Side-chain swaps in an antibody Fv against a Planctomycetota 4Fe-4S ferredoxin

Target, a 4Fe-4S ferredoxin from a Planctomycetota bacterium: MARLIHDEKLCTGCRTCMMVCAVVNQGAANPKKAALRIVPHMPEPRFSAVVCNQCGHCADVCPNDAIEKRDGVYVINADNCTACYSCVDECPQNAIFTHPDMETPIKCVLCGECVQECPRSALSIAD

Starting Fv: VH: EVQLVESGGDLVKPGGSLKLSCAASRFTFSKYAMSWVRQTPDKRLEWVATISNKAKKTYYPDSVKGRFTISRDNAKNTLYLQMSSLRSEDTAMYYCAREEKQILDYWGQGTSVTVSS VL: DVVMTQTPLSLPVSLGDQASISCRSSQSALRKGGDYSLHWYLQKPGQSPKVLMYKASNRASGVSDRFSGSGSGTDFTLKISRVEAEDLGVYFCSQHKGVRTTFGAGTKLELK

Modelled complex:
Amino acid sequence: MARLIHDEKLCTGCRTCMMVCAVVNQGAANPKKAALRIVPHMPEPRFSAVVCNQCGHCADVCPNDAIEKRDGVYVINADNCTACYSCVDECPQNAIFTHPDMETPIKCVLCGECVQECPRSALSIAD
Amino acid sequence: EVQLVESGGDLVKPGGSLKLSCAASRFTFSKYAMSWVRQTPDKRLEWVATISNKAKKTYYPDSVKGRFTISRDNAKNTLYLQMSSLRSEDTAMYYCAREEKQILDYWGQGTSVTVSS
Amino acid sequence: DVVMTQTPLSLPVSLGDQASISCRSSQSALRKGGDYSLHWYLQKPGQSPKVLMYKASNRASGVSDRFSGSGSGTDFTLKISRVEAEDLGVYFCSQHKGVRTTFGAGTKLELK
Repeated sequence: MARLIHDEKLCTGCRTCMMVCAVVNQGAANPKKAALRIVPHMPEPRFSAVVCNQCGHCADVCPNDAIEKRDGVYVINADNCTACYSCVDECPQNAIFTHPDMETPIKCVLCGECVQECPRSALSIAD
Repeated sequence: EVQLVESGGDLVKPGGSLKLSCAASRFTFSKYAMSWVRQTPDKRLEWVATISNKAKKTYYPDSVKGRFTISRDNAKNTLYLQMSSLRSEDTAMYYCAREEKQILDYWGQGTSVTVSS
Repeated sequence: DVVMTQTPLSLPVSLGDQASISCRSSQSALRKGGDYSLHWYLQKPGQSPKVLMYKASNRASGVSDRFSGSGSGTDFTLKISRVEAEDLGVYFCSQHKGVRTTFGAGTKLELK
């Protein structure tokens, strides 16, 4: 199954990926609306990422059947979501996010825009 | 206001089967997850099953998993609980409840199930 | 699995008394969104349970402001500022975690 992969060896922590994700998917230049997070480990010069691995557990726990598998990717259907946040609480990767301005949780849809825009090529889509 | 009416409770022998129904009205049934909760003779409450609003997912505790099946018919606004391999410890008042954002916000009046020789 | 412990199990009162009921969970009720998955239900004599408080401190529709809820993490309290006859019954706390709902054993509020 295709999923987003982050390579810490290449990542500089610039967060361009978060900005582009938020702009493309939410129409907002706000990295807090991105579907991934870059995590610094100061004082170490190391940056990890919180990314969805497309495991589907969020769909398993959604009481509103709002999370659908579309072409191998789990997608939240905003029309069916009631913002109960079971998926946020239960995500094993902690990779489903909320924002006060949004009712629907934020989850990676594997659009690949973060991969294209990372200046260090620290992100890729792999099986 | 939300209305939930359970039926189908009866006296059955151990090992027997029984199907409970819950008629829902005065809300859009198909937009809500639904649960069964039982109250045992000692008055303790135990969650026994949940079904998602479009019936794509069902959930059970280990105590009833494999013996109970929750189902729903959204065209008839009806929730069901099929119980099999009944045991004396399944004796309880069975309530149908609506779930909103993980809260059981409306409960029916209950239907009594007794499992006894 | 979550274990919910209510104290006391029986609470005899006189009308007009203040009452306080405790609920302790073996696992935190704090959700990642910052609210609590801890709820209170009242079962009046001869009736089914009815939601009383949700997310620890919010009163359900039609519930008197004599009821207040507080607490955090694993320890929660329901208070009744002035007990009336209509408040008598059994109070249950519950926690939702994962796909499961777990109830406390109940606290019976009854006249002395």

The site covers two stretches of the target, each part helix and part loop. Asp60 to Asp65 faces mainly CDR-H2, while the region from Asn80 to Asn94 faces mainly CDR-H3 and the light chain. Both mix acidic side chains with nonpolar ones such as Val61, Pro63 and Val88. Residues are numbered sequentially along each chain, not by an antibody scheme.

Every structure here, and every verdict on whether a swap helps, harms or preserves binding, is computed rather than measured. Each variant is built on the best design so far, the incumbent, and compared with it.

Light-chain G98Y, in CDR-L3, makes the modelled interface deteriorate sharply. Gly98 hydrogen bonds through its backbone to target Glu90. With tyrosine there is no reliable placement of the Fv on the target, so no new contacts can be read. The ring may be hard to accommodate here. The starting design remains the incumbent.

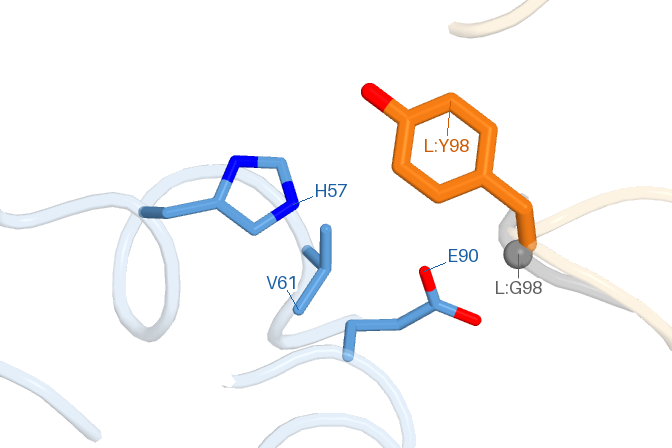
Light-chain G98Y, with the old residue in gray, the new one in orange, and target His57, Val61 and Glu90 in blue. Throughout, dashed lines are the polar contacts of just the one model drawn; only those that persist from model to model count as bonds in the text.

With heavy-chain K54S, in CDR-H2, computed binding goes down. Lys54 lies against target Asp65, bonds to it through the backbone, and reaches target Asn80 with a hydrogen bond. Serine keeps the Asp65 contacts and adds a side-chain hydrogen bond there, but loses Asn80. The new bond apparently cannot make up for the surface that a larger side chain covers, and the swap is dropped.

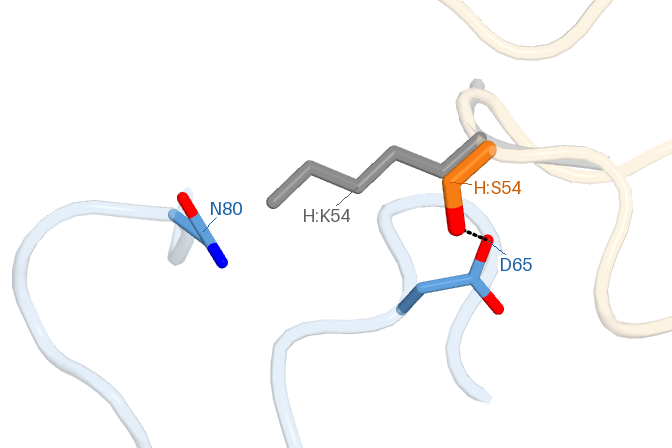
Heavy-chain K54S beside target Asp65 and Asn80.

The next variant carries heavy-chain E100Y in CDR-H3, and the modelled interaction gets stronger. Glu100 has no lasting contact with the target, whereas tyrosine rests against Thr82 in a target loop. The gain may come from that packing, from removing a negative charge near an acidic site, or from both. Tyr100 is carried forward.

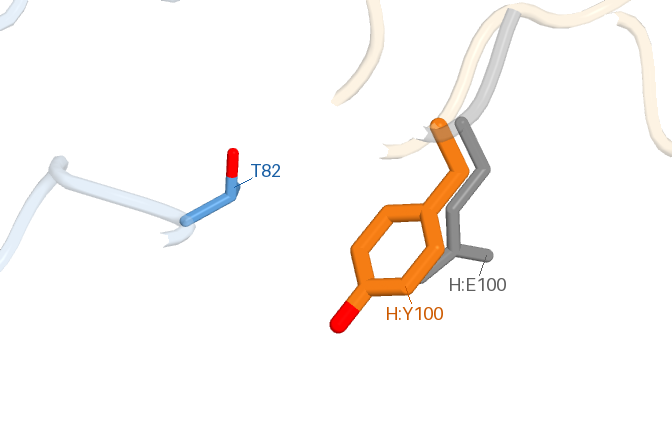
Heavy-chain E100Y and target Thr82.

Heavy-chain N53F, in CDR-H2, weakens the modelled interaction. Both residues pair backbone to backbone with target Pro63 and lean on target Asn64, but phenylalanine cannot reproduce the asparagine's hydrogen bond to the Asn64 backbone. Elsewhere, heavy-chain Lys57 loses its salt bridge to target Asp60, heavy-chain Lys101 shifts from target Cys84 to Thr82, and light-chain Lys32 loses a hydrogen bond to the backbone of target Cys91. The small amide probably helps seat the whole Fv, and it stays.

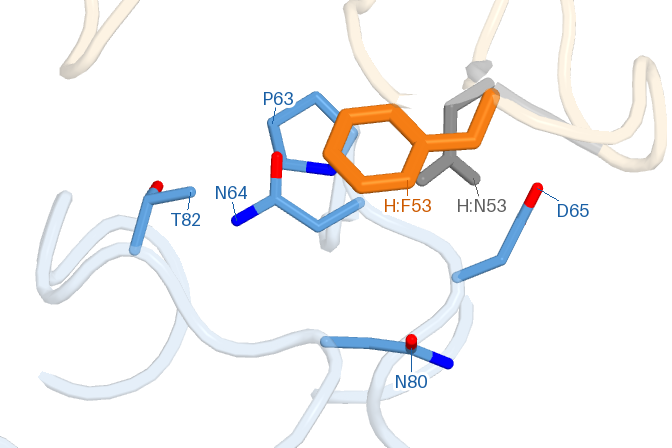
Heavy-chain N53F among target Pro63, Asn64, Asp65, Asn80 and Thr82.

Back in CDR-L3, light-chain G98D sends computed binding far down. The incumbent's backbone hydrogen bond to target Glu90 gives way to a complex too uncertain to interpret. A plausible cause is repulsion, since the swap puts a carboxylate next to that of Glu90. The incumbent is unchanged.

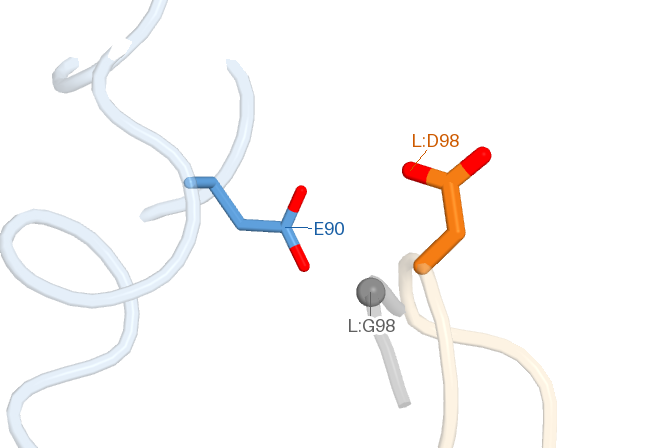
Light-chain G98D and target Glu90.

Under light-chain R31L, in CDR-L1, the modelled interface deteriorates severely. Arg31 lies along target Asp89, forms a salt bridge with it, and hydrogen bonds to the backbone of target Cys84. The leucine variant yields no dependable bound arrangement. Leucine has neither the charge nor the hydrogen-bond donors of arginine, which likely accounts for the loss. Arg31 is retained.

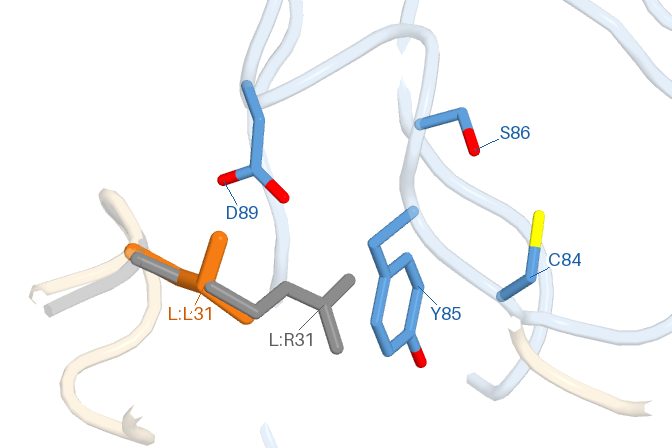
Light-chain R31L with target Cys84, Tyr85, Ser86 and Asp89.

Heavy-chain A33I, in CDR-H1, leaves the modelled interaction much weaker. The methyl group of Ala33 sits against target Pro63, and with isoleucine the Fv no longer settles convincingly on the target. Both side chains are nonpolar, so size is the likelier problem: a branched group may push Pro63 away from its partners in CDR-H2. The swap is discarded.

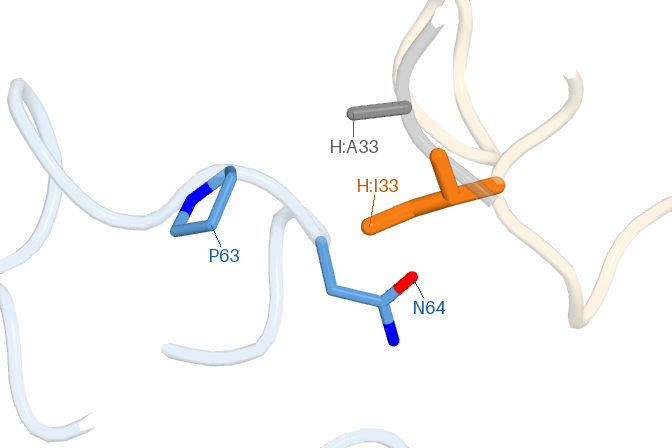
Heavy-chain A33I next to target Pro63 and Asn64.

For heavy-chain K57H, in CDR-H2, computed binding goes down steeply. Lys57 packs against target Asp60 and forms a salt bridge with it. Histidine still touches Asp60, and it adds packing and a hydrogen bond to the backbone at target Ala59. However, the salt bridge is gone, as is the bond from light-chain Lys32 to target Cys91. Histidine is shorter and mostly neutral, which suggests that a positive charge within reach of Asp60 matters more than the added contacts. Lys57 stays.

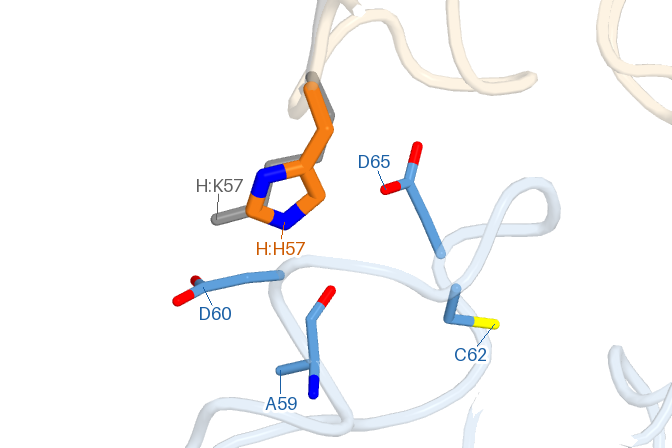
Heavy-chain K57H with target Ala59, Asp60, Cys62 and Asp65.

Heavy-chain Q102N shortens a CDR-H3 side chain by one methylene, and the modelled interface improves. Gln102 hydrogen bonds to target Ser86 and Asp89. Asparagine keeps Ser86 and exchanges Asp89 for the backbone of target Cys84. The chemical group is the same, so the shorter reach presumably fits this spot better. This variant, holding both Tyr100 and Asn102 in its heavy chain, becomes the incumbent.

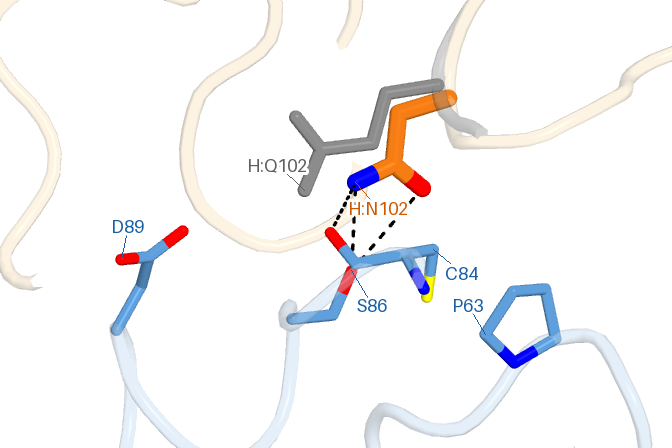
Heavy-chain Q102N among target Pro63, Cys84, Ser86 and Asp89.

With heavy-chain E99G, also in CDR-H3, the modelled interaction gets weaker. Glu99 only grazes target Pro63, and glycine makes no persistent contact. Light-chain Val99 gains packing against Pro63, but heavy-chain Tyr59 stops packing against target Asp60, and light-chain Lys32 and Gly98 lose their hydrogen bonds to target Cys91 and Glu90, respectively. Direct contact explains little here. Glu99 may support a loop shape that flexible glycine does not, and it is kept.

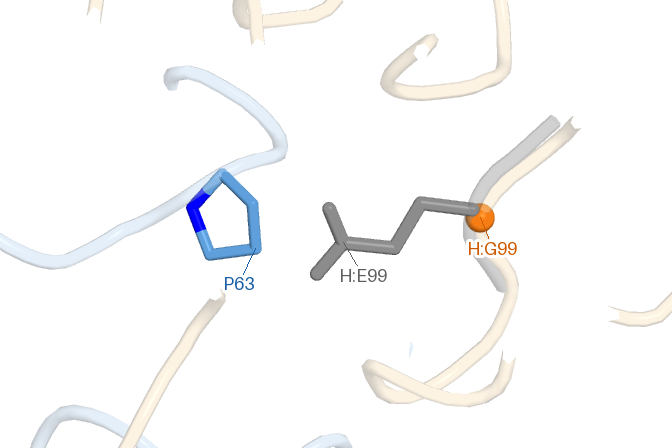
Heavy-chain E99G and target Pro63.

Light-chain G33V, in CDR-L1, takes computed binding up. Gly33 has no stable contact with the target, while valine lies against target Tyr85 and Val88. A compact nonpolar side chain suits that aromatic and aliphatic surface, and probably buries a patch that glycine leaves open. Val33 joins the incumbent.

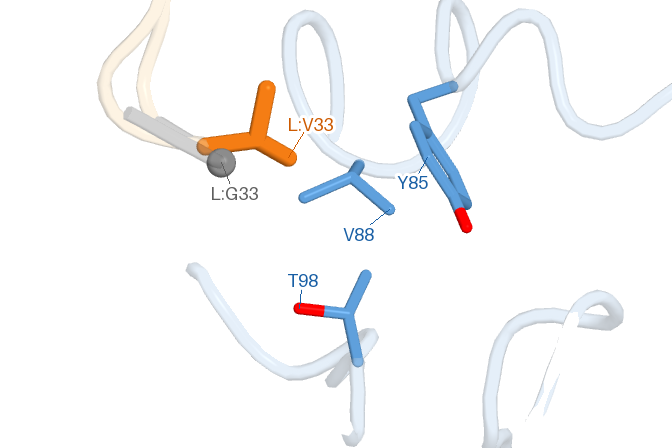
Light-chain G33V with target Tyr85, Val88 and Thr98.

After light-chain V99I, in CDR-L3, computed binding is about the same. Valine and isoleucine both rest on target Val61, so the extra carbon finds no new partner. The bond from heavy-chain Asn102 to the target Cys84 backbone, which comes and goes between models, reappears without evident benefit. The incumbent keeps valine.

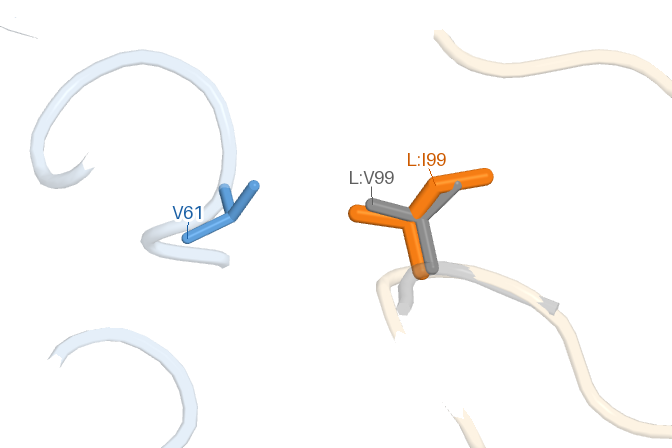
Light-chain V99I beside target Val61.

Light-chain G98N leaves the modelled interaction essentially level. Asparagine preserves glycine's backbone hydrogen bond to target Glu90 and also packs against that residue. The position can therefore hold a side chain, and the contrast with the similarly sized aspartate points to charge as the trouble in G98D. With no clear gain, Gly98 remains.

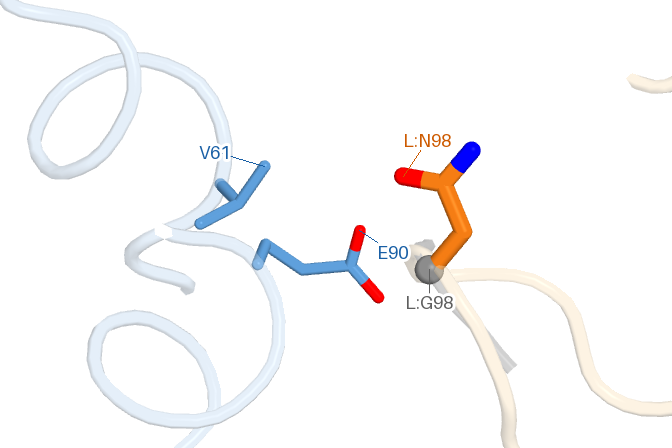
Light-chain G98N with target Val61 and Glu90.

At the same position, light-chain G98L makes the modelled interface deteriorate. Leucine packs against target Glu90, but the backbone hydrogen bond shared by glycine and asparagine is missing. Trading that bond for nonpolar bulk beside a charged residue seems unfavorable, a reading that also fits the tyrosine variant. The incumbent stands.

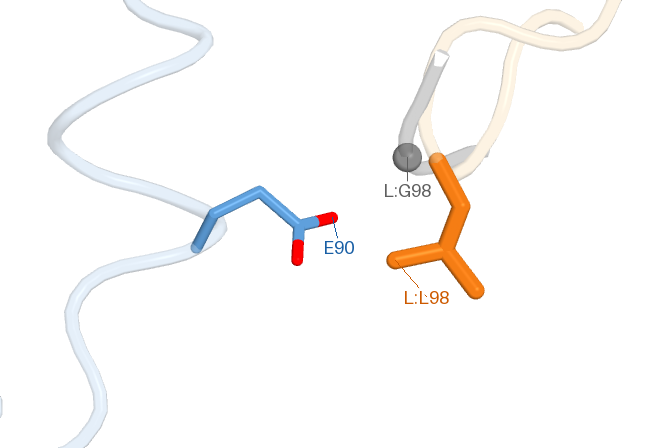
Light-chain G98L and target Glu90.

Heavy-chain K54Y revisits CDR-H2, and the modelled interaction gets stronger. In the incumbent, Lys54 packs against target Asp65 and bonds to it through the backbone, but no longer bonds to target Asn80. Tyrosine keeps the same contacts, while neighboring heavy-chain Asn53 gains a hydrogen bond to target Asn64 and a backbone hydrogen bond to Asp65. The ring may settle the loop against the target in a way that the much smaller serine cannot. Tyr54 is adopted.

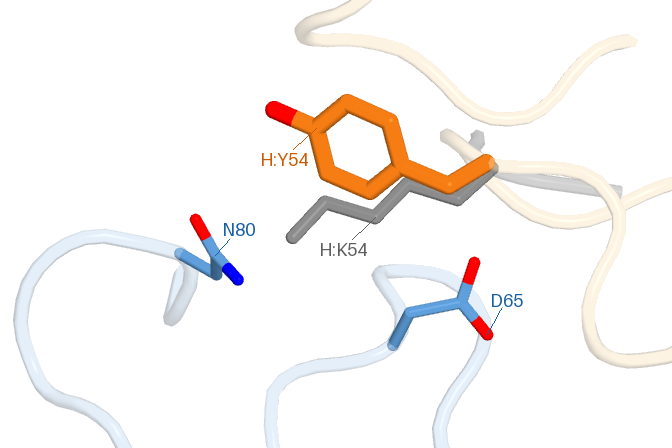
Heavy-chain K54Y beside target Asp65 and Asn80.

The best design overall combines heavy-chain K54Y, E100Y and Q102N with light-chain G33V. Its computed binding is far above that of the start, and its interface is predicted with confidence.

Final Fv: VH: EVQLVESGGDLVKPGGSLKLSCAASRFTFSKYAMSWVRQTPDKRLEWVATISNYAKKTYYPDSVKGRFTISRDNAKNTLYLQMSSLRSEDTAMYYCAREYKNILDYWGQGTSVTVSS VL: DVVMTQTPLSLPVSLGDQASISCRSSQSALRKVGDYSLHWYLQKPGQSPKVLMYKASNRASGVSDRFSGSGSGTDFTLKISRVEAEDLGVYFCSQHKGVRTTFGAGTKLELK

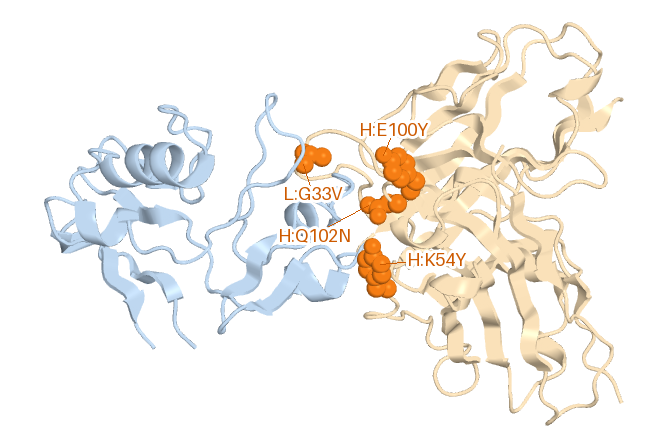
The whole final complex, with the target in pale blue, the Fv in pale orange, and the side chains that differ from the start as orange spheres.

Along target Asp60 to Asp65, the predictions favor a close, largely polar fit from the heavy chain. That means a small Ala33 against target Pro63, Ser52 and Asn53 hydrogen bonding to the target loop, and a positive Lys57 alongside Tyr59 at target Asp60. At heavy-chain position 54, tyrosine is preferred to lysine, and lysine to serine.

Across the other stretch, they favor light-chain Arg31 and Lys32 around target Asp89, and a short amide at heavy-chain position 102 for target Ser86. They also reward packing from positions that start out idle: an aromatic heavy-chain Tyr100 on target Thr82, and a compact nonpolar light-chain Val33 on target Tyr85 and Val88. Valine and isoleucine serve about equally at light-chain position 99, as do glycine and asparagine at light-chain position 98.

The predictions argue against giving up the charge of heavy-chain Lys57 or light-chain Arg31, adding bulk at heavy-chain Ala33, replacing the amide of heavy-chain Asn53 with a nonpolar ring, and putting an acidic or bulky hydrophobic residue at light-chain position 98. They also disfavor cutting heavy-chain Glu99 back to glycine, even though it hardly meets the target.